Biochemist: The target is a bacterial transposase IS200-like domain-containing protein.

Target sequence: MSFHKLYYHFVWGTKNRARIILPEFEARLYAAIIAKVKDLEGYVHAVDGIDEHTHLAASVPPKVAVARFIGEVKGNSSHFVNFVIKPGFDFYWQEEYGVLSFGEKDLPAIVNYIHNQKKHHADGTYREIMERTSPEGASLE

Starting minibinder: MVPVEAKNPSAEEMDKAFEEEDLEGIYKHLKGGDKPNDSVYFSVGDKRYRLRLDGDKIVLEEVQ

A model of the two together, with the target as the first chain:
Amino acid sequence: MSFHKLYYHFVWGTKNRARIILPEFEARLYAAIIAKVKDLEGYVHAVDGIDEHTHLAASVPPKVAVARFIGEVKGNSSHFVNFVIKPGFDFYWQEEYGVLSFGEKDLPAIVNYIHNQKKHHADGTYREIMERTSPEGASLE
Amino acid sequence: MVPVEAKNPSAEEMDKAFEEEDLEGIYKHLKGGDKPNDSVYFSVGDKRYRLRLDGDKIVLEEVQ
């Protein structure tokens, strides 16, 4: 087994930015994401967000394509909400996601940023590049 | 099921946030971490909590 320390920050939102990540199931959604990342042989360092988008800091094994990894996490988590939580409405993610790699020295700062999402979006201290899900610069706010 | 120790007022808040199968997944995550002090954070209302391992027991704590 080769040595690796590969850290990614993923960001993605709900379809049409719908405010459907409700407090009633938010914690269970994050637990499902944590469990799925473990099944993919990754490791969650932080997962959090607001009612219309989610941030994930994770380690991803070098043998797993990044696009496959996040696609499976998103697919499994929406299935979990729709078929396990059953909130009384259909839950969909947007198709797009943003991903940035970062070095181990930045991990504490990234984790702190992720766990303060509700504060950052309430007071406008969010960082645009960390909210971007498309090349054209559209950001989740 | 993994034993859980709650510090006041924490057991009720865990029951509000998670089902037992969620906690099993959290335990596996915390047990398999590279660092012994890894934590999972969650919120209930305006209060924030963390789950960490102490031995083979999940400990729930309110945080800032």
């Amino acid at each position: 087994m080769s040595f690796h320390k590969l850290y990614y920050h993923f960001v993605w939102g709900t379809k049409n930015r719908a405010r459907i990540i409700l407090p009633e199931f938010e914690a269970r959604l994050y637990a499902a994401i944590i469990a799925k990342v473990k099944d993919l042989e990754g490791y969650v360092h932080a997962v959090d967000g607001i009612d219309e988008h989610t941030h994930l800091a994770a380690s991803v094994p070098p043998k797993v394509a990044v696009a496959r990894f996040i696609g499976e996490v998103k697919g499994n988590s929406s299935h979990f909400v729709n078929f396990v939580i059953k909130p009384g409405f259909d839950f969909y993610w947007q198709e797009e996601y943003g991903v940035l790699s970062f070095g181990e020295k930045d991990l504490p700062a990234i984790v702190n940023y992720i766990h303060n999402q509700k504060k950052h979006h309430a007071d406008g201290t969010y960082r645009e590049i960390m909210e971007r899900t498309s090349p054209e610069g559209a950001s989740l706010e | 099921m993994v034993p859980v120790e709650a510090k006041n007022p924490s057991a009720e808040e865990m029951d509000k946030a998670f089902e037992e199968e969620d906690l099993e997944g959290i335990y596996k995550h915390l047990k398999g971490g590279d660092k012994p002090n890894d934590s999972v954070y969650f919120s209930v209302g305006d209060k924030r909590y963390r789950l960490r391992l102490d031995g083979d027991k999940i400990v729930l704590e309110e945080v800032q």

Structural biologist: Every structure and outcome here comes from comparing computed models of the complex, with nothing measured.

Biochemist: What happens with the binder mutations D22Q and H29F?

Structural biologist: Predicted affinity falls sharply. In the binder's second helix, Asp22 forms a salt bridge with target Arg28, while His29 rests against target Ile34, Tyr43 and Val44. Glutamine removes the charge, phenylalanine replaces a polar ring with a larger nonpolar one, and no reliable pose remains.

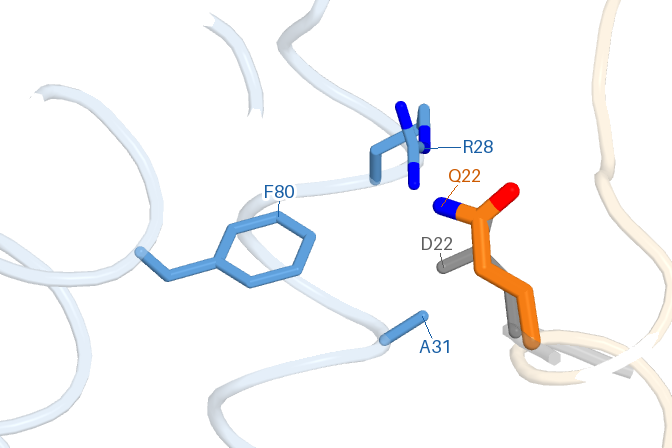
D22Q overlaid on the earlier pose near target Arg28, with the old side chain gray, the new one orange and target residues blue. Throughout, dashed lines are the polar contacts of just the one model drawn; a bond that most other predictions lack is treated as absent in the text.

Biochemist: What about E19K with D22P?

Structural biologist: Predicted binding is much weaker. Binder Glu19, in a loop, and Asp22 both start out touching target Arg28, and this candidate cannot be placed with confidence. Lysine may repel the arginine, and proline may disturb the helix.

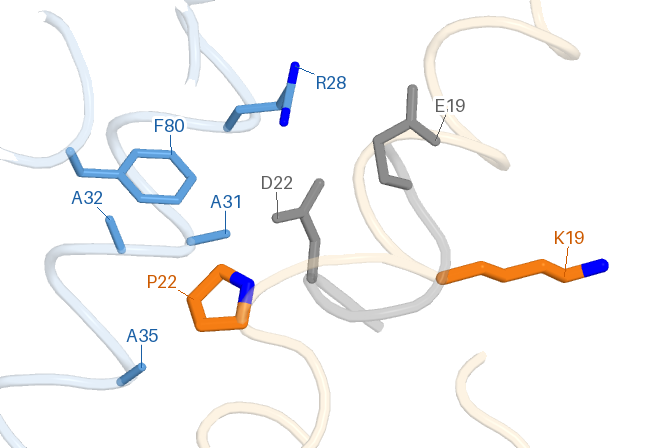
D22P and E19K with target Arg28, Ala31 and Phe80.

Biochemist: And D22Y with Y41L?

Structural biologist: Predicted binding is greatly reduced. The binder gives up both the acid facing target Arg28 and the second-strand ring lying against target His115. The pose becomes uncertain, and either loss could be responsible.

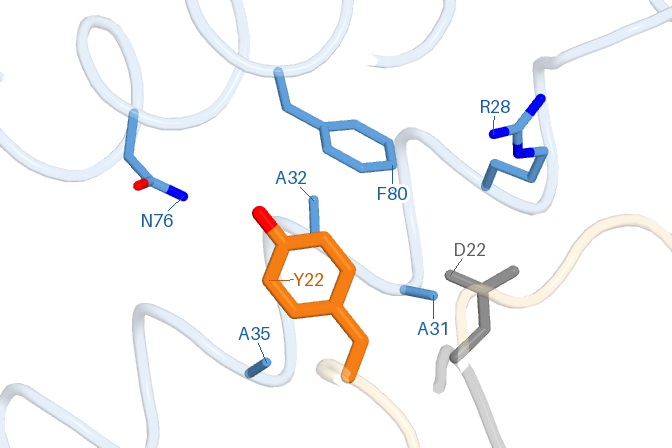
D22Y with target Arg28, Ala35 and Phe80.

Biochemist: How do I26R and R48H fare?

Structural biologist: Predicted affinity drops steeply. Binder Ile26 originally meets target Ala31, a nonpolar spot that probably suits arginine poorly. On the binder's third strand, Arg48 pairs with target Asp48 and hydrogen-bonds to target His115, roles hard for a shorter, mostly neutral histidine to fill. No dependable pose emerges.

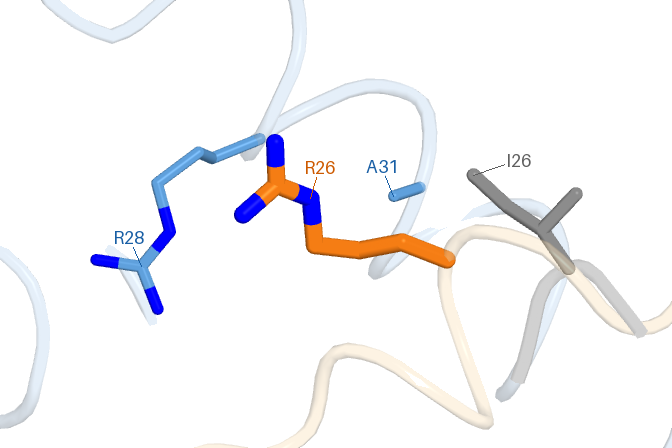
I26R overlaid on the earlier pose, with target Arg28 and Ala31.

Biochemist: What do K28Q and H29I do?

Structural biologist: They make predicted binding far weaker, leaving the placement unresolved. Binder Lys28 only grazes target Lys38, whereas His29 sits against the target's Ile34 patch, so the branched isoleucine is the likelier cause.

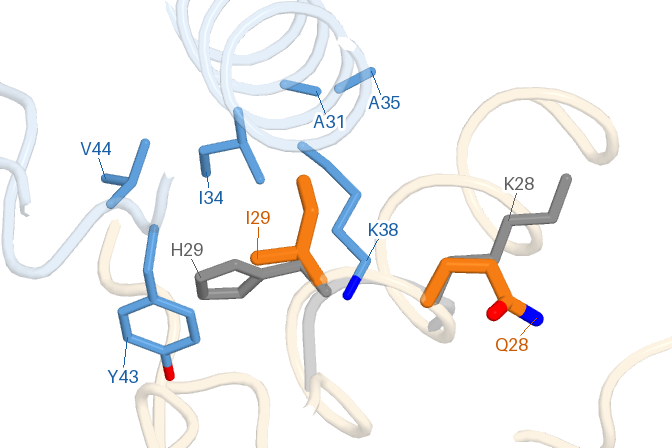
H29I and K28Q overlaid on the earlier pose, with target Ile34, Lys38 and Tyr43.

Biochemist: And D22S with D38F?

Structural biologist: Predicted affinity falls a long way, with no trustworthy pose. Serine cannot keep the salt bridge to target Arg28, and phenylalanine's side chain cannot replace the hydrogen bond from the binder's loop residue Asp38 to target Tyr43.

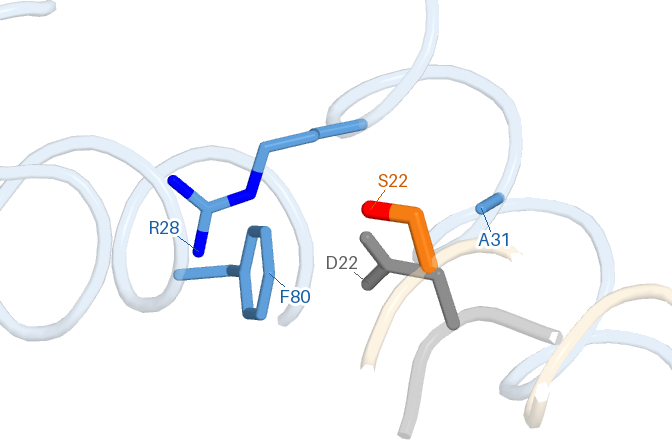
D22S with target Arg28, Ala31 and Phe80.

Biochemist: What comes of E19D with D22R?

Structural biologist: Predicted binding is heavily reduced, so the starting sequence remains the working design. The mutations shorten one acid beside target Arg28 and turn the other positive. Repulsion is plausible, though the pose is too uncertain to show it.

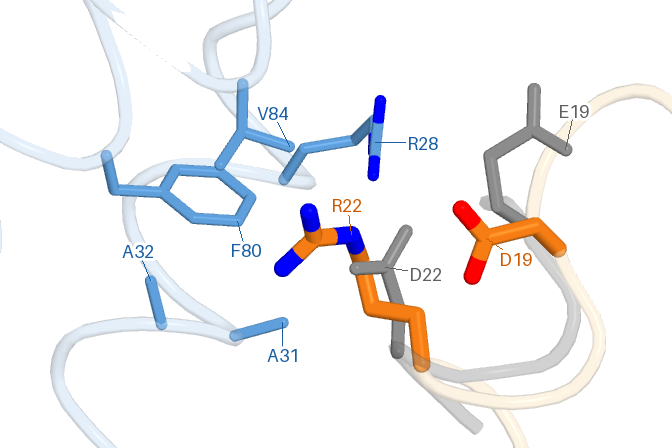
D22R and E19D overlaid on the earlier pose, with target Arg28 and Phe80.

Biochemist: What about D22E with G45E?

Structural biologist: Predicted affinity rises sharply, and this becomes the working design. Binder Glu22 keeps the salt bridge to target Arg28 and, being one methylene longer, also reaches target Phe80. Glu45, in a binder loop, leans on target Pro23, where glycine had no steady contact.

The pose shifts too. Binder Phe18 meets target Arg28, binder Phe42 meets target Tyr30, and the backbone of binder Ser43 hydrogen-bonds to target Asp48. Meanwhile, binder Glu19 draws away from target Arg28, and binder Arg48 loses its bonds to target Asp48 and His115. Neither mutation can take the credit alone.

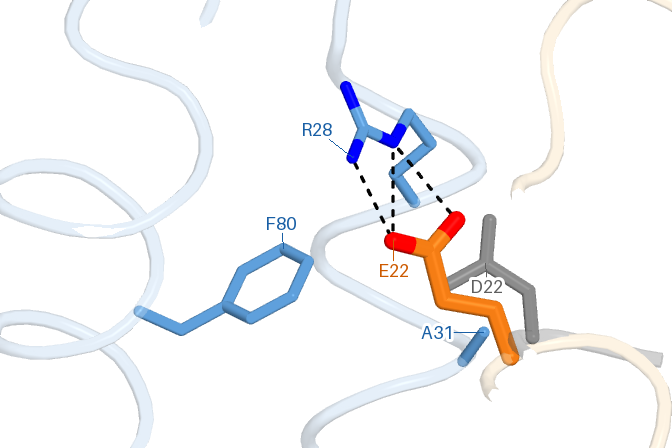
D22E with target Arg28, Ala31 and Phe80.

Biochemist: From there, what do E22D and K28V do?

Structural biologist: Predicted binding is much weaker. Binder Asp22 retains the salt bridge and touches target Ala31 but loses target Phe80, while binder Glu19 replaces Phe18 against target Arg28. Binder Val28 gains contact with target Lys38. The acid's length may matter, although valine is also a poor helix former.

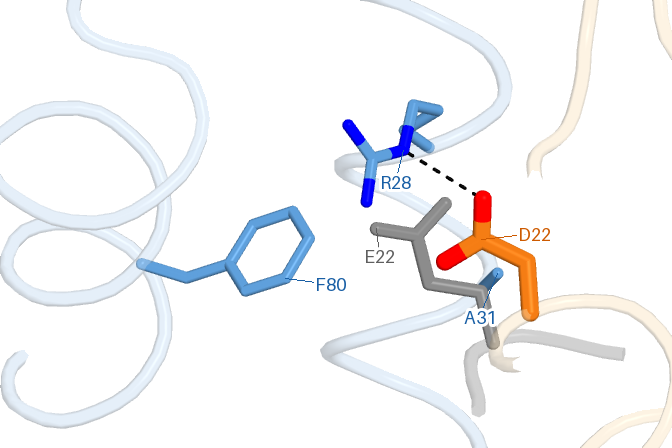
E22D with target Arg28, Ala31 and Phe80.

Biochemist: And E22H with V44Y?

Structural biologist: There is a large fall in predicted affinity, and no clear pose. Histidine lacks the negative charge that pairs with target Arg28, and tyrosine may be too bulky where binder Val44 meets target Pro23.

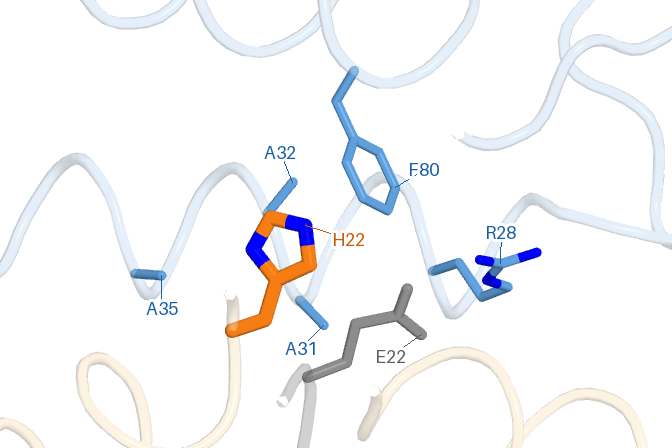
E22H with target Arg28, Ala31 and Phe80.

Biochemist: How does the candidate with H29Q and E45G compare?

Structural biologist: Its predicted binding is greatly reduced. Binder Gln29 keeps histidine's contacts and adds a hydrogen bond to the backbone of target Val44. Binder Gly45 loses target Pro23 and merely brushes target Glu26 and Lys118. That suggests Glu45 matters, without isolating it.

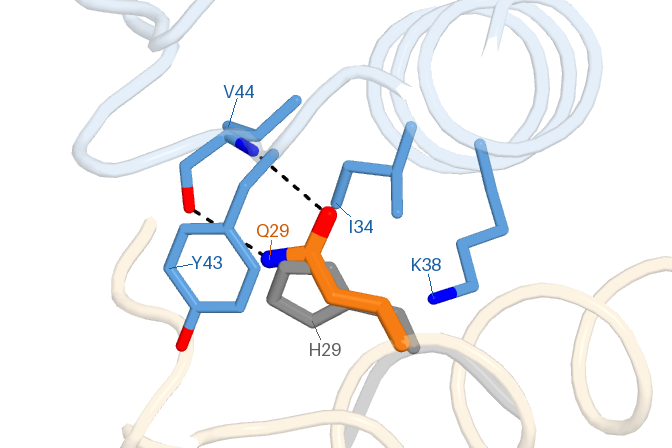
H29Q with target Ile34, Tyr43 and Val44.

Biochemist: What about E22M with V40I?

Structural biologist: Predicted affinity falls steeply. Binder Met22 lies against target Ala32, Ala35 and Phe80 but leaves Arg28, and binder Phe18 loses target Ala27 and Arg28. Binder Ile40 touches target Ile34 as valine did. New contacts, including some from binder His29 and Val44, apparently cannot offset the losses.

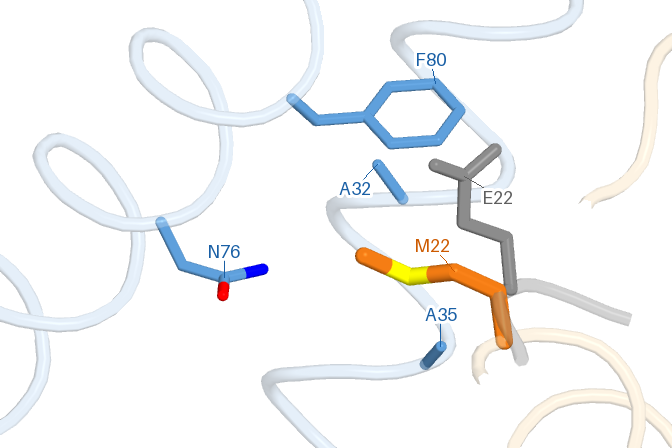
E22M with the old binder overlaid on the new pose, near target Ala32, Ala35 and Phe80.

Biochemist: And F18I with E22F?

Structural biologist: Predicted binding is far weaker. Binder Phe22 covers target Ala31, Ala32, Ala35 and Phe80 but makes no salt bridge. Binder Ile18 reaches only target Ala31, where the ring also spanned Ala27 and Arg28. Again, nonpolar contact seems a poor substitute for holding that arginine.

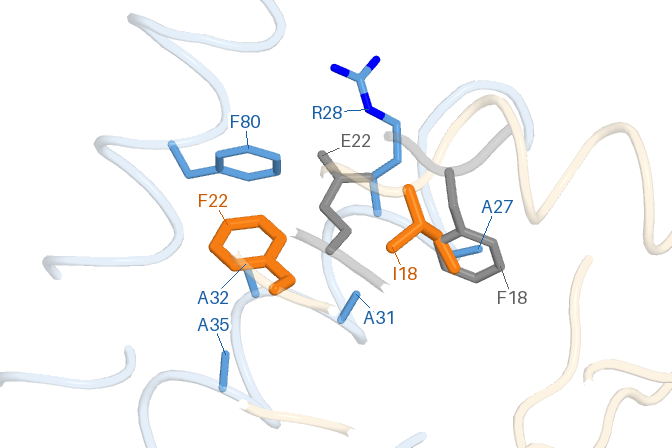
E22F and F18I with target Ala27, Arg28, Ala31 and Phe80.

Biochemist: What happens with E22N and V44F?

Structural biologist: Predicted binding is severely reduced, and the binder has no convincing placement. Much as with E22H and V44Y, the acid facing target Arg28 disappears while a large ring replaces the valine beside target Pro23, so the effects cannot be separated.

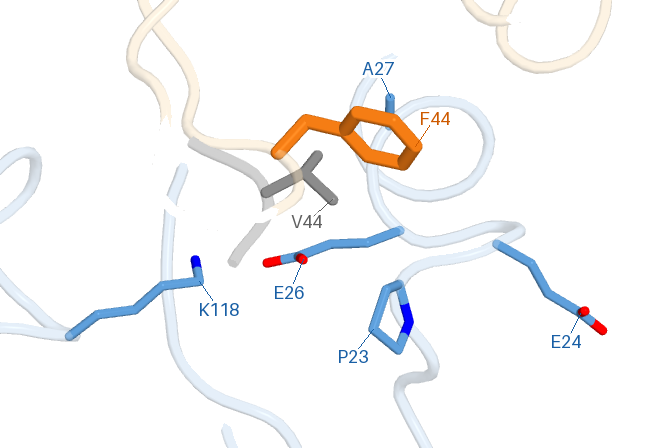
V44F with target Pro23, Glu26 and Lys118.

Biochemist: How about E19Y with D38P?

Structural biologist: Predicted affinity falls. Binder Tyr19 settles against target Arg28, which glutamate only skimmed, and binder Lys28 gains contact with target Lys38. However, binder Pro38 loses the hydrogen bond to target Tyr43 and restricts the loop's backbone, which may outweigh those gains.

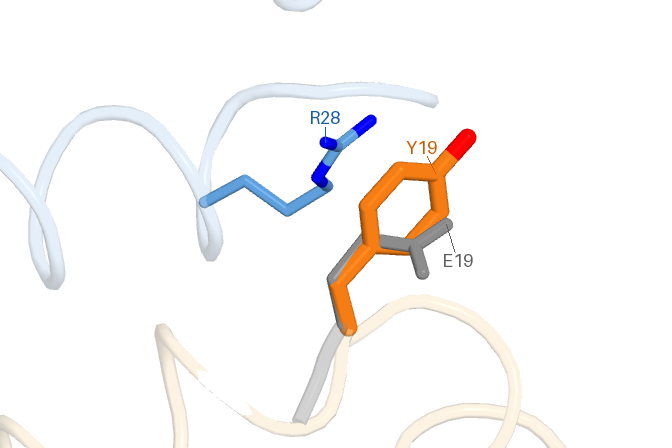
E19Y with target Arg28.

Biochemist: And A17T with R48K?

Structural biologist: Predicted binding is stronger, and both mutations join the working design. Binder Lys48 hydrogen-bonds to target Asn116, whereas arginine was only grazing target His115. Thr17, in the binder's first helix, has as little contact with target Arg28 as alanine had. The new bond is the likelier explanation, though neither mutation appears alone.

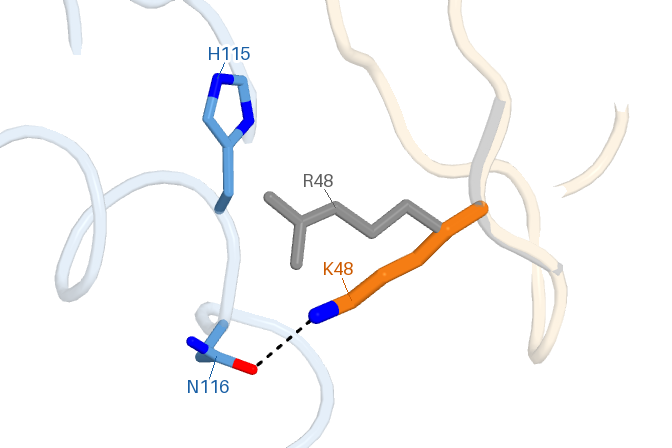
R48K with target His115 and Asn116.

Biochemist: What do F42S and S43N do?

Structural biologist: Predicted affinity plunges, leaving no reliable pose. On the binder's second strand, Phe42 had covered target Ala27 and Tyr30, while Ser43 hydrogen-bonded to target Asp48 and Lys118 through backbone and side chain. Removing the ring and enlarging its neighbour probably disrupts that fit.

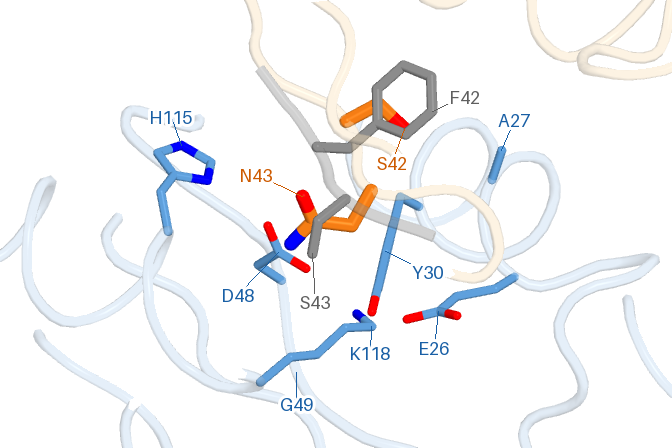
S43N and F42S overlaid on the earlier pose, with target Tyr30, Asp48 and Lys118.

Biochemist: What about E19K with H29N?

Structural biologist: Predicted binding is essentially unchanged, so the working design stays. Binder Asn29 keeps histidine's contacts and bonds to the backbone of target Val44, while binder Lys19 lies against target Arg28. Other changes may cancel out: for example, binder Asn37 gains a hydrogen bond to target Glu104 as binder Asp38 loses its bond to target Tyr43. Lysine's being tolerated here hints that proline was the larger problem in the E19K and D22P candidate.

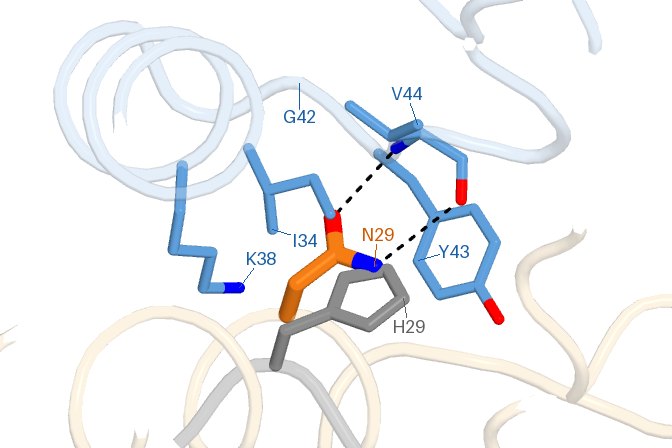
H29N with target Ile34, Tyr43 and Val44.

Biochemist: And T17S with H29N?

Structural biologist: Predicted affinity holds about level, and neither mutation is kept. Binder Ser17 remains peripheral, and Asn29 again bonds to the backbone of target Val44. Among other apparently balanced trades, target Ile34 gains binder Ile26 but loses binder Val40, and the bond to target Tyr43 again disappears.

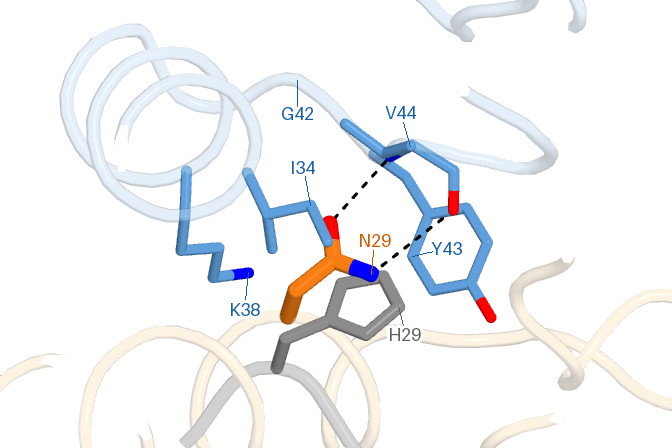
H29N with target Ile34, Lys38, Tyr43 and Val44.

Biochemist: Which design comes out best overall?

Structural biologist: The one carrying A17T, D22E, G45E and R48K, with predicted binding far stronger than at the start: MVPVEAKNPSAEEMDKTFEEEELEGIYKHLKGGDKPNDSVYFSVEDKKYRLRLDGDKIVLEEVQ

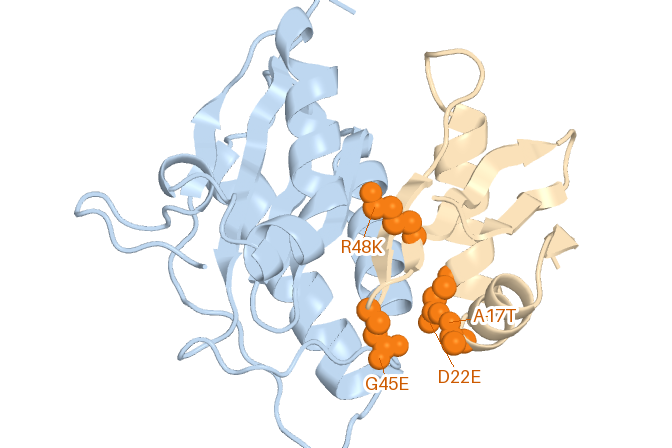
The final complex, with the target pale blue, the binder pale orange and side chains that differ from the start as orange spheres.

Biochemist: So what does this target want from a binder?

Structural biologist: The predictions favor glutamate at binder position 22, charged to pair with target Arg28 and long enough to reach target Phe80. They favor aromatic rings at binder positions 18 and 42 and aliphatic side chains at 26 and 40, covering the target helix from Ala27 to Ile34. Binder Val44 and Glu45 lie against target Pro23, and binder Tyr41 against target His115.

For polar contacts, they favor binder Ser43 facing target Asp48 and Lys118, and binder Lys48 reaching target Asn116. Histidine or asparagine serves at binder position 29, and the bond from binder Asp38 to target Tyr43 seems dispensable alongside that asparagine.

Since mutations come in pairs, individual preferences remain inferences. Still, the predictions argue against neutral or positive residues at binder position 22, arginine at 26, nonpolar replacements at 29 or 38, large rings at 44, and removing the rings at 18 or 42.